The target is an OsmC family protein.

Target sequence: MGHADSPTRRRPDTPQALRGTEPASGYGSGMADYRIETVRNGDRDWTARNDRGAEVRIAPADSEGSQPSFTPVELLLAALGGCGGLVVDRTARTVPHDELRITVDSVSRPEDDGRVGAVRVSYEIELPEGDTQAAEALERGIRMTHEKYCTVSRTVEHGARVEALGPDGTVLFMGG

Starting binder sequence: GREELLQKLLERLAEAARENGFDEEDIDFMLMNAEIAFKEYPDKEIDDIVDQLIEDFLEVRDVI

In silico complex, binder last:
């Protein structure tokens, strides 16, 4: 059973062959760790909302709307950067952080068939000169972020199964 | 002295981390951070350093 009132977490997720007693439809009870509703505002203009009152506007990059917006790809990049920052704030609290800046870039090639082919998360921080201990702690924290602590980064690296349901509940697409 | 106090910090942190279910990789990283905190904040009590590190790593594991 998920935990609706604890939005992060993670997971134990998963888990598949292990569920011999639970049918594929057993997750249809409406329990989810996270839930976002995305609703149309107008042509090429959507708003995603969570259950805490936060909103994000989503539109194509060439949108002429008066409201600032993100593309879907930019939201993926922002999630990686935000996750990195939130983790580093905690796992490297003792390292000076007043100048930490995280830039996330993506690159695709023709062989990627329209997918994002690579993402680069760059950590810019000024460390005390000669403080090798602080540098090592930061470097380890960044490494462990993407190997262990950041659900978003690990999800991008390992993939999550996506299924798309039609309006009558029919599975129209099943990834993975 | 300060060296004895550091050893007490590291021992108490490792004990608290194991009580909270952290694995040895997490604990080793927490100990590294504790050494930095001990050096950078000499006026901070060692039990406050322990509490802060446990709280931070619990947030990473359970909230973020």
């Amino acid at each position: 059973m998920g935990h609706a009132d604890s939005p992060t977490r993670r997971r134990p997720d998963t888990p598949q062959a292990l569920r011999g007693t639970e049918p594929a439809s057993g997750y249809g009870s409406g329990m989810a760790d996270y839930r976002i509703e995305t609703v149309r505002n107008g042509d090429r203009d959507w708003t995603a909302r969570n259950d805490r009152g936060a909103e994000v506007r989503i539109a194509p990059a060439d949108s002429e709307g008066s409201q600032p917006s993100f593309t879907p790809v930019e939201l993926l990049l922002a999630a990686l950067g935000g996750c990195g920052g939130l983790v580093v704030d905690r796992t490297a609290r003792t390292v000076p952080h007043d100048e930490l800046r995280i830039t996330v870039d993506s690159v695709s090639r023709p062989e990627d068939d329209g997918r994002v082919g690579a993402v680069r998360v760059s950590y810019e921080i000024e460390l005390p000169e000669g403080d090798t201990q602080a540098a090592e702690a930061l470097e380890r924290g960044i490494r462990m972020t993407h190997e262990k602590y950041c659900t978003v980064s690990r999800t991008v690296e390992h993939g999550a199964r996506v299924e798309a349901l039609g309006p009558d509940g029919t599975v129209l697409f099943m990834g993975g | 002295g300060r060296e004895e106090l550091l050893q007490k910090l590291l021992e108490r942190l490792a004990e608290a981390a194991r009580e909270n279910g952290f694995d040895e990789e997490d604990i080793d990283f927490m100990l590294m951070n504790a050494e930095i905190a001990f050096k950078e904040y000499p006026d901070k009590e060692i039990d406050d350093i322990v509490d802060q590190l446990i709280e931070d790593f619990l947030e990473v594991r359970d909230v973020i």

All structures here are computed, and every effect on binding is a prediction that no experiment has checked.

## Trial 1: A37G

The substitution A37G leaves predicted affinity about where it was. In the binder's second helix, A37 rests its methyl group against T94, in a loop of the target. Glycine has no side chain and only grazes T94, but binder N33 gains a backbone hydrogen bond to the same threonine. The loss and the gain may roughly cancel. The starting sequence remains the working design.

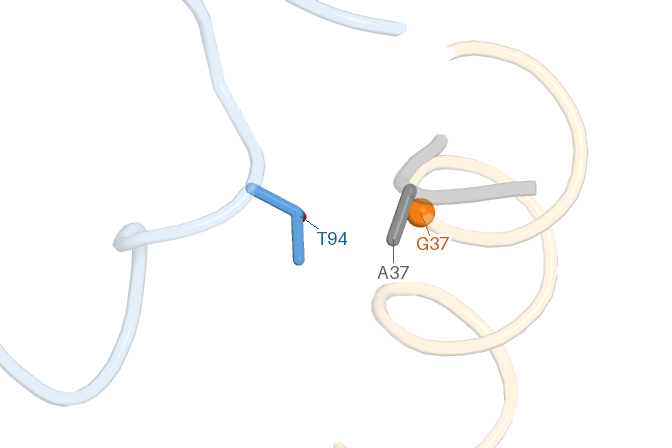
A37G beside target T94, with the old side chain in gray, the new residue in orange and the target in blue. Only one of the repeated predictions is pictured each time, with dashes for its possible hydrogen bonds; the text follows the consensus of the predictions, so the two can differ.

## Trial 2: I36Q+D56A+V63L

With I36Q+D56A+V63L, predicted affinity falls. In helix 2, glutamine at 36 replaces the isoleucine's packing against target T94 and Q133 with hydrogen bonds to T94 and the Q133 backbone. Binder K39 also gains a hydrogen bond to Q133. In helix 3, alanine at 56 touches target R90 and R93 but cannot keep the aspartate's salt bridge to R93, and binder Q52 loses its contact with that arginine. L63 makes no lasting contact.

New hydrogen bonds often bring little, since polar groups must give up water to form them. Here they may fail to repay the lost packing and salt bridge, although the three effects cannot be separated. None of the substitutions is kept.

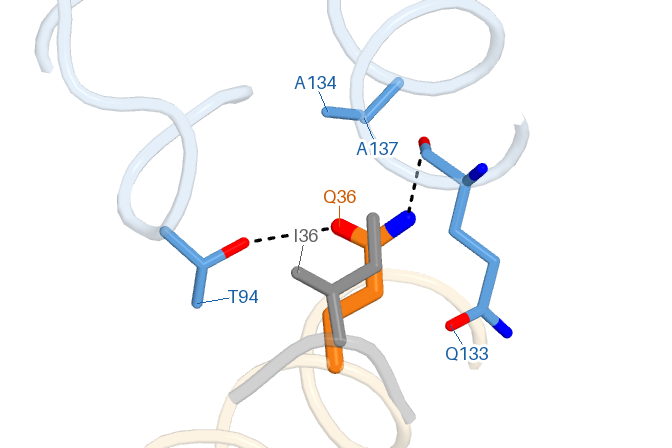
I36Q with target T94, Q133, A134 and A137.

## Trial 3: D26P+F29D+I64W

D26P+F29D+I64W comes out far behind in the prediction. The variant cannot be placed reliably on the target, so only the old contacts offer clues. Binder D26, in helix 2, forms a salt bridge with target K148 and a hydrogen bond to Y149. One turn along, F29 covers target T91, R140, G141, M144 and Y149, while the binder's last residue, I64, lies against target L86.

Proline removes the carboxylate at 26, aspartate puts a charge where a nonpolar ring was packed, and tryptophan adds bulk at the terminus. Any of these could contribute, and the working design stays as it is.

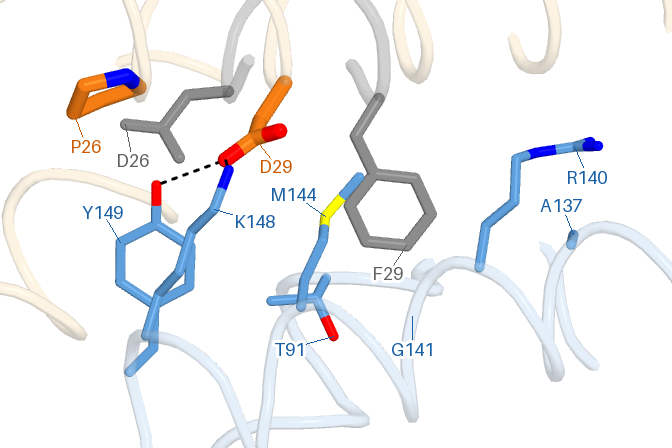
F29D and D26P with target T91, A137, R140, G141, M144, K148 and Y149.

## Trial 4: F29L+L31Q+N33Y

Predicted affinity rises with F29L+L31Q+N33Y, all in helix 2. Binder N33 offers only a hydrogen bond to the backbone of target T91. Tyrosine reaches much farther, packing against target T91, A92, V95 and A137 and hydrogen bonding to the A137 backbone, while its own backbone bonds to T94. Leucine at 29 gives up T91 but keeps the phenylalanine's other partners. Position 31 has no stable contact before or after. Nearby, binder I36 shifts from target T94 to V95, and binder E40 meets target P96.

A plausible reading is that tyrosine fills a largely nonpolar space between the target's helices, with the smaller residue at 29 leaving it room. This trial alone cannot assign the credit. All three substitutions enter the working design.

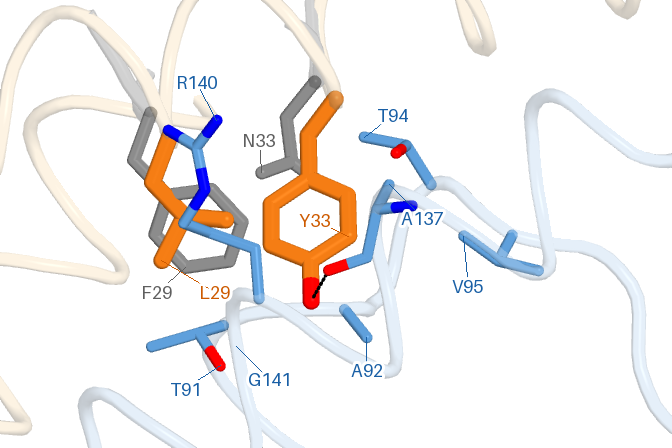
F29L and N33Y with target T91, A92, T94, V95, A137, R140 and G141.

## Trial 5: D56L

On its own, D56L lowers predicted affinity. In the working design, this helix 3 aspartate forms salt bridges with both R90 and R93 of the target. Leucine lies against the two arginines but offers nothing to their positive charges. Because no other residue changes, the result suggests that charge pairing is worth more here than leucine's nonpolar surface. D56 stays.

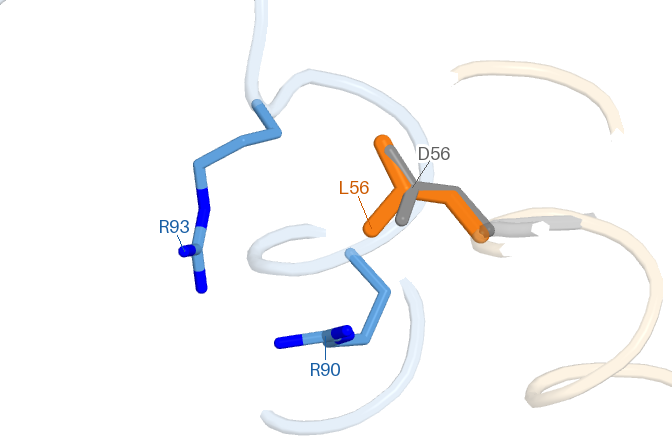
D56L beside target R90 and R93.

## Trial 6: Y33N+E35R

The pair Y33N+E35R ends up behind the working design in the prediction. Asparagine at 33 trades the tyrosine's broad contacts for a hydrogen bond to the target's T91 backbone. Binder I36 moves from target V95 back to T94, and binder A37 and E40 lose touch with target T94 and P96, respectively. Also in helix 2, E35 had a hydrogen bond to target Q133, which arginine only brushes.

Some packing is gained at binder L29 and D56, apparently too little to compensate. Losing the ring is a likely cause, though E35R may share the cost. Neither is carried forward.

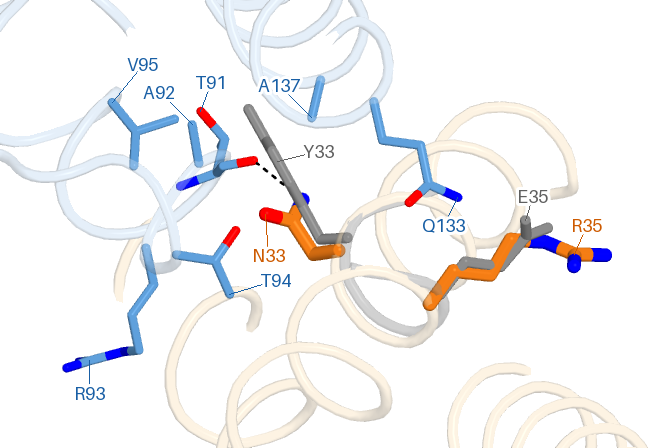
Y33N and E35R with target T91 through V95, Q133 and A137.

## Trial 7: L29F+I64Q

Predicted affinity falls with L29F+I64Q. Phenylalanine at 29 touches the same target residues as leucine, so the contacts reveal no penalty there. At the binder's terminus, I64 sits against the target's nonpolar L86 and V87. Glutamine leaves that patch for target T151, with hydrogen bonds to target Y34 and the Y149 backbone. These polar contacts may be a poor exchange for hydrophobic packing, or phenylalanine may fit less comfortably beside binder Y33. The working design keeps L29 and I64.

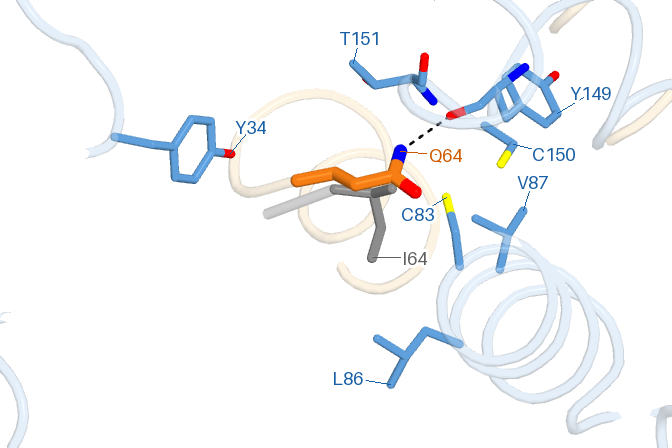
I64Q with target Y34, C83, L86, V87, Y149, C150 and T151.

## Trial 8: D23P+Y33Q+F57Y

After D23P+Y33Q+F57Y, predicted affinity falls sharply. No dependable bound arrangement emerges, so the new contacts are unknown. In the working design, the loop residue D23 pairs with target K148, Y33 sits among target T91, A92, V95 and A137, and F57 in helix 3 leans on target T91 and Y149.

The variant removes a charge, removes a ring and adds a hydroxyl to a packed side chain. Disturbing several parts of the interface together may explain the size of the drop. All three substitutions are discarded.

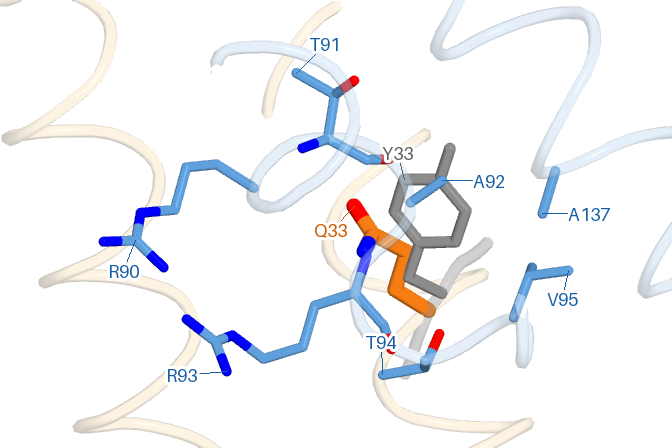
Y33Q with target R90 through V95 and A137.

## Trial 9: D23G+D26Y+E59W

The prediction puts D23G+D26Y+E59W far behind. Each substitution removes an acid that has a positive partner: binder D23 and D26 pair with target K148, and binder E59, in helix 3, pairs with target R90. D26 also hydrogen bonds to target Y149.

The modeled complex is too uncertain to show what the replacements do. Lost charge complementarity is a reasonable inference, although a more flexible loop and two bulky rings could also matter. The working design is unchanged.

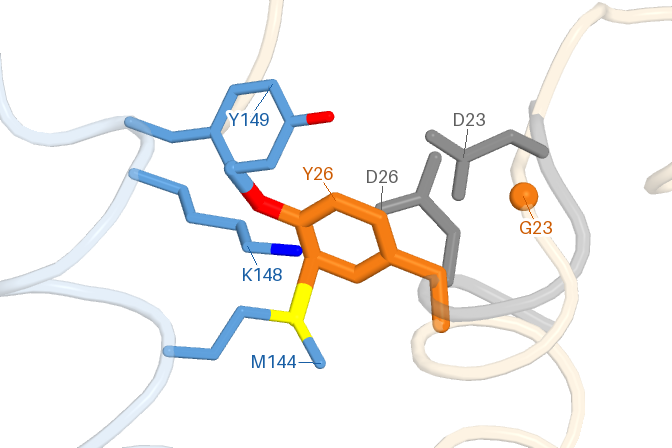
D26Y and D23G with target M144, K148 and Y149.

## Trial 10: Y33N+I64F

Y33N+I64F comes out behind in the prediction. Phenylalanine at 64 preserves the packing against target L86 and V87 and adds a backbone hydrogen bond to target T151. Asparagine at 33 hydrogen bonds to target T94 and the T91 backbone, but the tyrosine's packing is gone. Neighboring contacts rearrange too, with binder I36 again leaving target V95 for T94.

Since the terminus keeps its partners, position 33 is the likelier source of the loss. Neither substitution is retained.

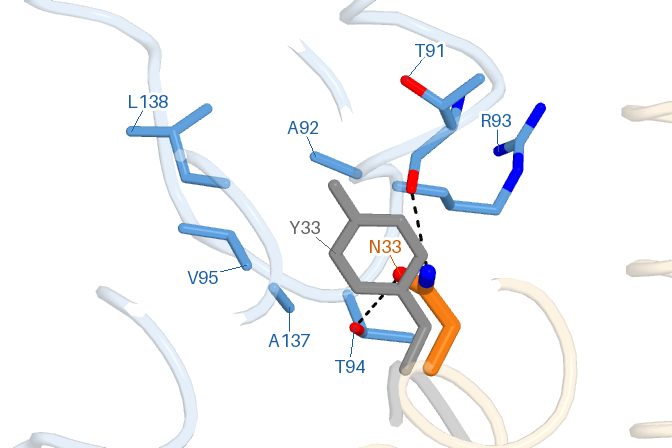
Y33N with target T91 through V95, A137 and L138.

## Trial 11: L29F+Y33N

The double reversion L29F+Y33N brings a large fall in predicted affinity. Binder F29 regains target T91, while N33 is left with its hydrogen bond to the T91 backbone. Binder I36, A37 and E40 lose their respective contacts with target V95, T94 and P96.

This variant is the starting sequence with only L31Q added. The gain in trial 4 therefore seems to depend on positions 29 and 33, since Q31 alone does not sustain it. L29 and Y33 stay in the working design.

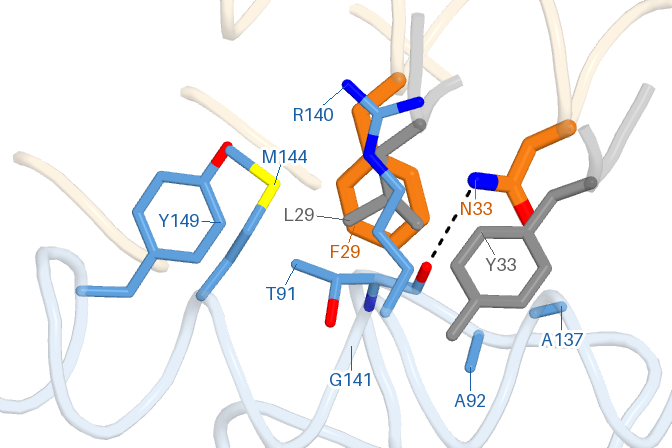
L29F and Y33N with target T91, A92, A137, R140, G141, M144 and Y149.

## Trial 12: Y41Q+Q52D+D56Y

Predicted affinity holds about level with Y41Q+Q52D+D56Y. Binder Y41, in a loop, and Q52, in helix 3, only skim the target, and their replacements make no persistent contact. Tyrosine at 56 lies against target R90 and R93 without the aspartate's salt bridges, while binder E55 picks up a salt bridge to R90.

Compare D56L, which loses the same bridges and comes out behind. An aromatic ring may suit arginine better than leucine does, or E55 and the added charge at 52 may compensate. With no clear gain, the working design stands.

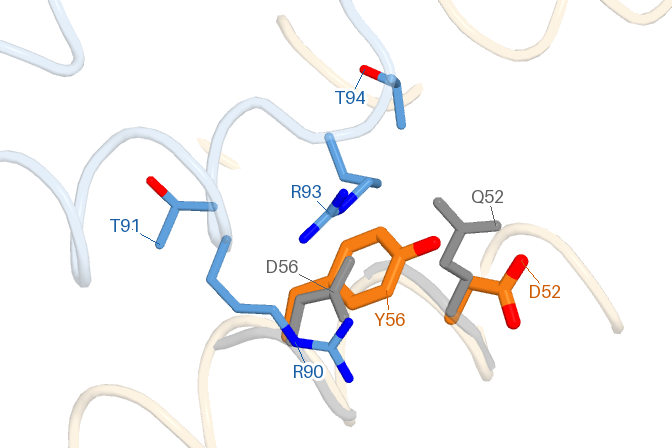
D56Y and Q52D with target R90, T91, R93 and T94.

## Trial 13: K39R+E40Y

K39R+E40Y comes out ahead in the prediction. At the end of helix 2, binder E40 touches target P96 but holds its negative charge near another, target D131. Tyrosine removes that pairing of like charges, packs against P96, P128 and D131, and hydrogen bonds to D131. Where binder K39 scarcely reaches target Q133, arginine hydrogen bonds to it and forms a salt bridge with D131.

Together they appear to turn repulsion around D131 into attraction, though their separate shares are unknown. Both join the working design.

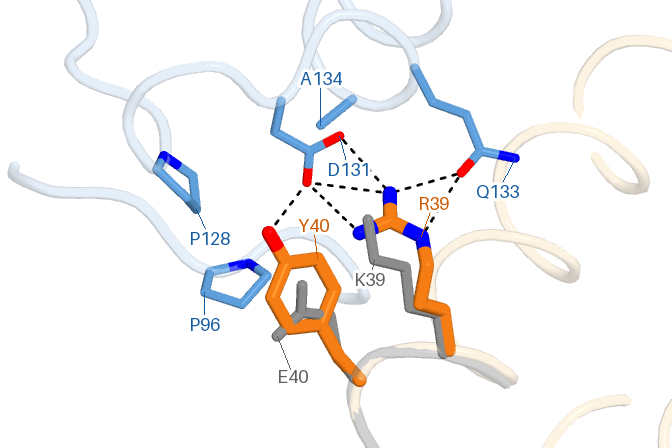
E40Y and K39R with target P96, P128, D131, Q133 and A134.

## Trial 14: M32Q+Y33L+R39Y

With M32Q+Y33L+R39Y, predicted affinity falls steeply. Binder M32 lies along target E136, A137 and R140, whereas glutamine packs only against A137 and hydrogen bonds to R140. Leucine at 33 keeps target T91, A92 and the backbone bond to T94, but no longer reaches V95 or A137. Tyrosine at 39 loses both the salt bridge to target D131 and the hydrogen bond to Q133.

Contacts thin out along helix 2, so the cost is probably shared. The shorter reach of leucine suggests that nonpolar character alone does not replace tyrosine at 33. The variant is set aside.

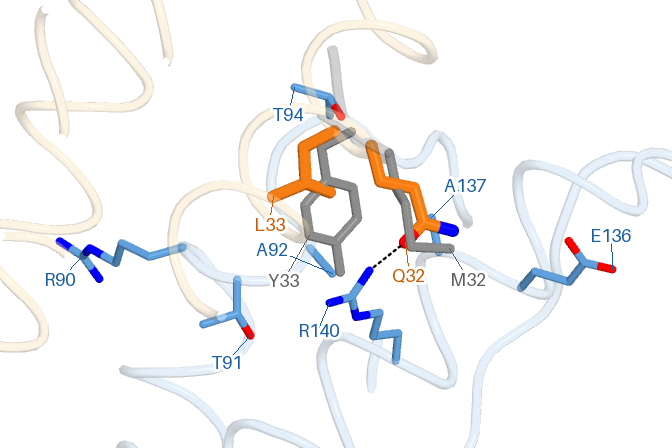
Y33L and M32Q with target R90, T91, A92, T94, E136, A137 and R140.

## Trial 15: D28Y+R39E+Q52R

In the prediction, D28Y+R39E+Q52R lands behind the working design. Tyrosine at 28, in helix 2, makes fuller contact with target R140 than the aspartate does. Glutamate at 39, however, gives up the arginine's bonds to target D131 and Q133, and arginine at 52 presses a positive charge against target R93. Both changes put a like charge near a charged part of the target, which probably outweighs the added packing. None is kept.

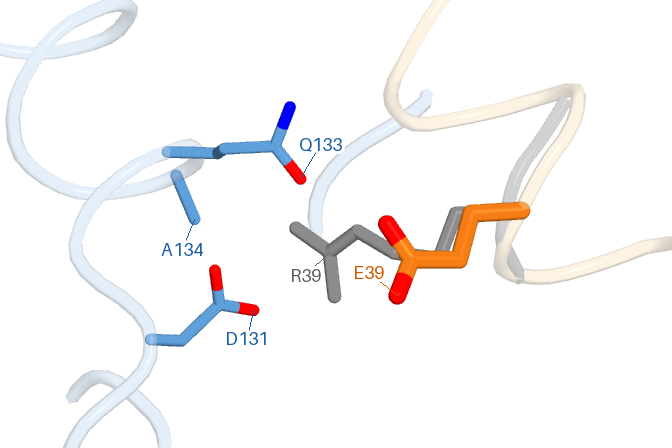
R39E with target D131, Q133 and A134.

## Trial 16: A37G

Made in the current working design, A37G raises predicted affinity. As in trial 1, removing the methyl group leaves position 37 with only a glancing contact to target T94. This time binder Y41 settles against that threonine.

Glycine usually costs some helix stability, but here it may make room for closer packing now that Y33 and Y40 flank it. The same substitution was neutral in the starting sequence, so its value depends on the rest of the binder. G37 is kept.

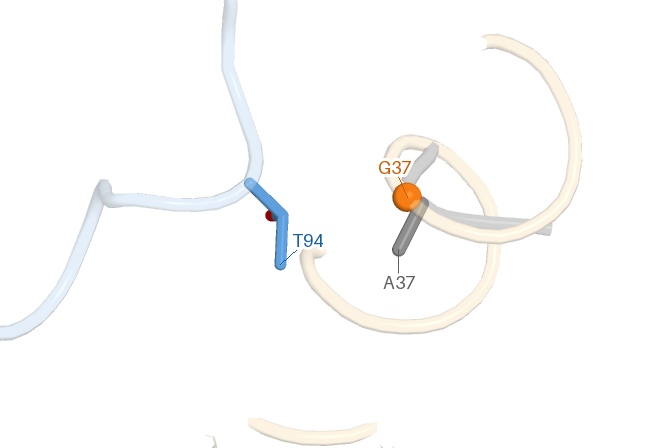
A37G next to target T94.

## The resulting design and what the target favors

The best design carries F29L+L31Q+N33Y+A37G+K39R+E40Y. It comes out far ahead of the starting binder in the prediction, and its interface is modeled with confidence.

Final binder sequence: GREELLQKLLERLAEAARENGFDEEDIDLMQMYAEIGFRYYPDKEIDDIVDQLIEDFLEVRDVI

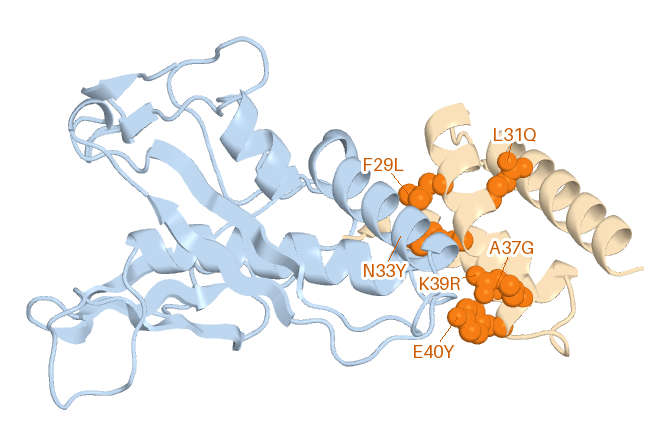
The whole final complex, with the target in pale blue, the binder in pale orange and side chains that differ from the start as orange spheres.

The predictions favor a closely packed center on binder helix 2. Tyrosine at 33 spans target T91, A92, V95 and A137. Every variant that replaces it comes out behind, though always alongside other substitutions. Around it, the favored design has nonpolar side chains at 29, 32 and 36, with leucine at 29 facing target G141 and M144. Glycine at 37 helps in this setting. Binder F57, V60 and I64 extend the nonpolar surface over target L86, V87, T91 and Y149.

Around that center, the predictions favor complementary charges. Binder acids at 23, 25 and 26 face target K148, one at 28 faces R140, and those at 56 and 59 meet the R90 and R93 pair. Tyrosine at 56 is tolerated in one combination, whereas leucine alone lowers predicted affinity. Near the target's acidic D131, the favored pair is arginine at 39 and tyrosine at 40.

The predictions argue against shrinking the side chain at 33, stripping the acids that face target K148, or placing like charges beside target D131 and R93. Variants with polar replacements at binder 29, 32, 36 or 64 also come out behind in the combinations tried, so the predictions favor keeping nonpolar packing there even when a substitution offers new hydrogen bonds.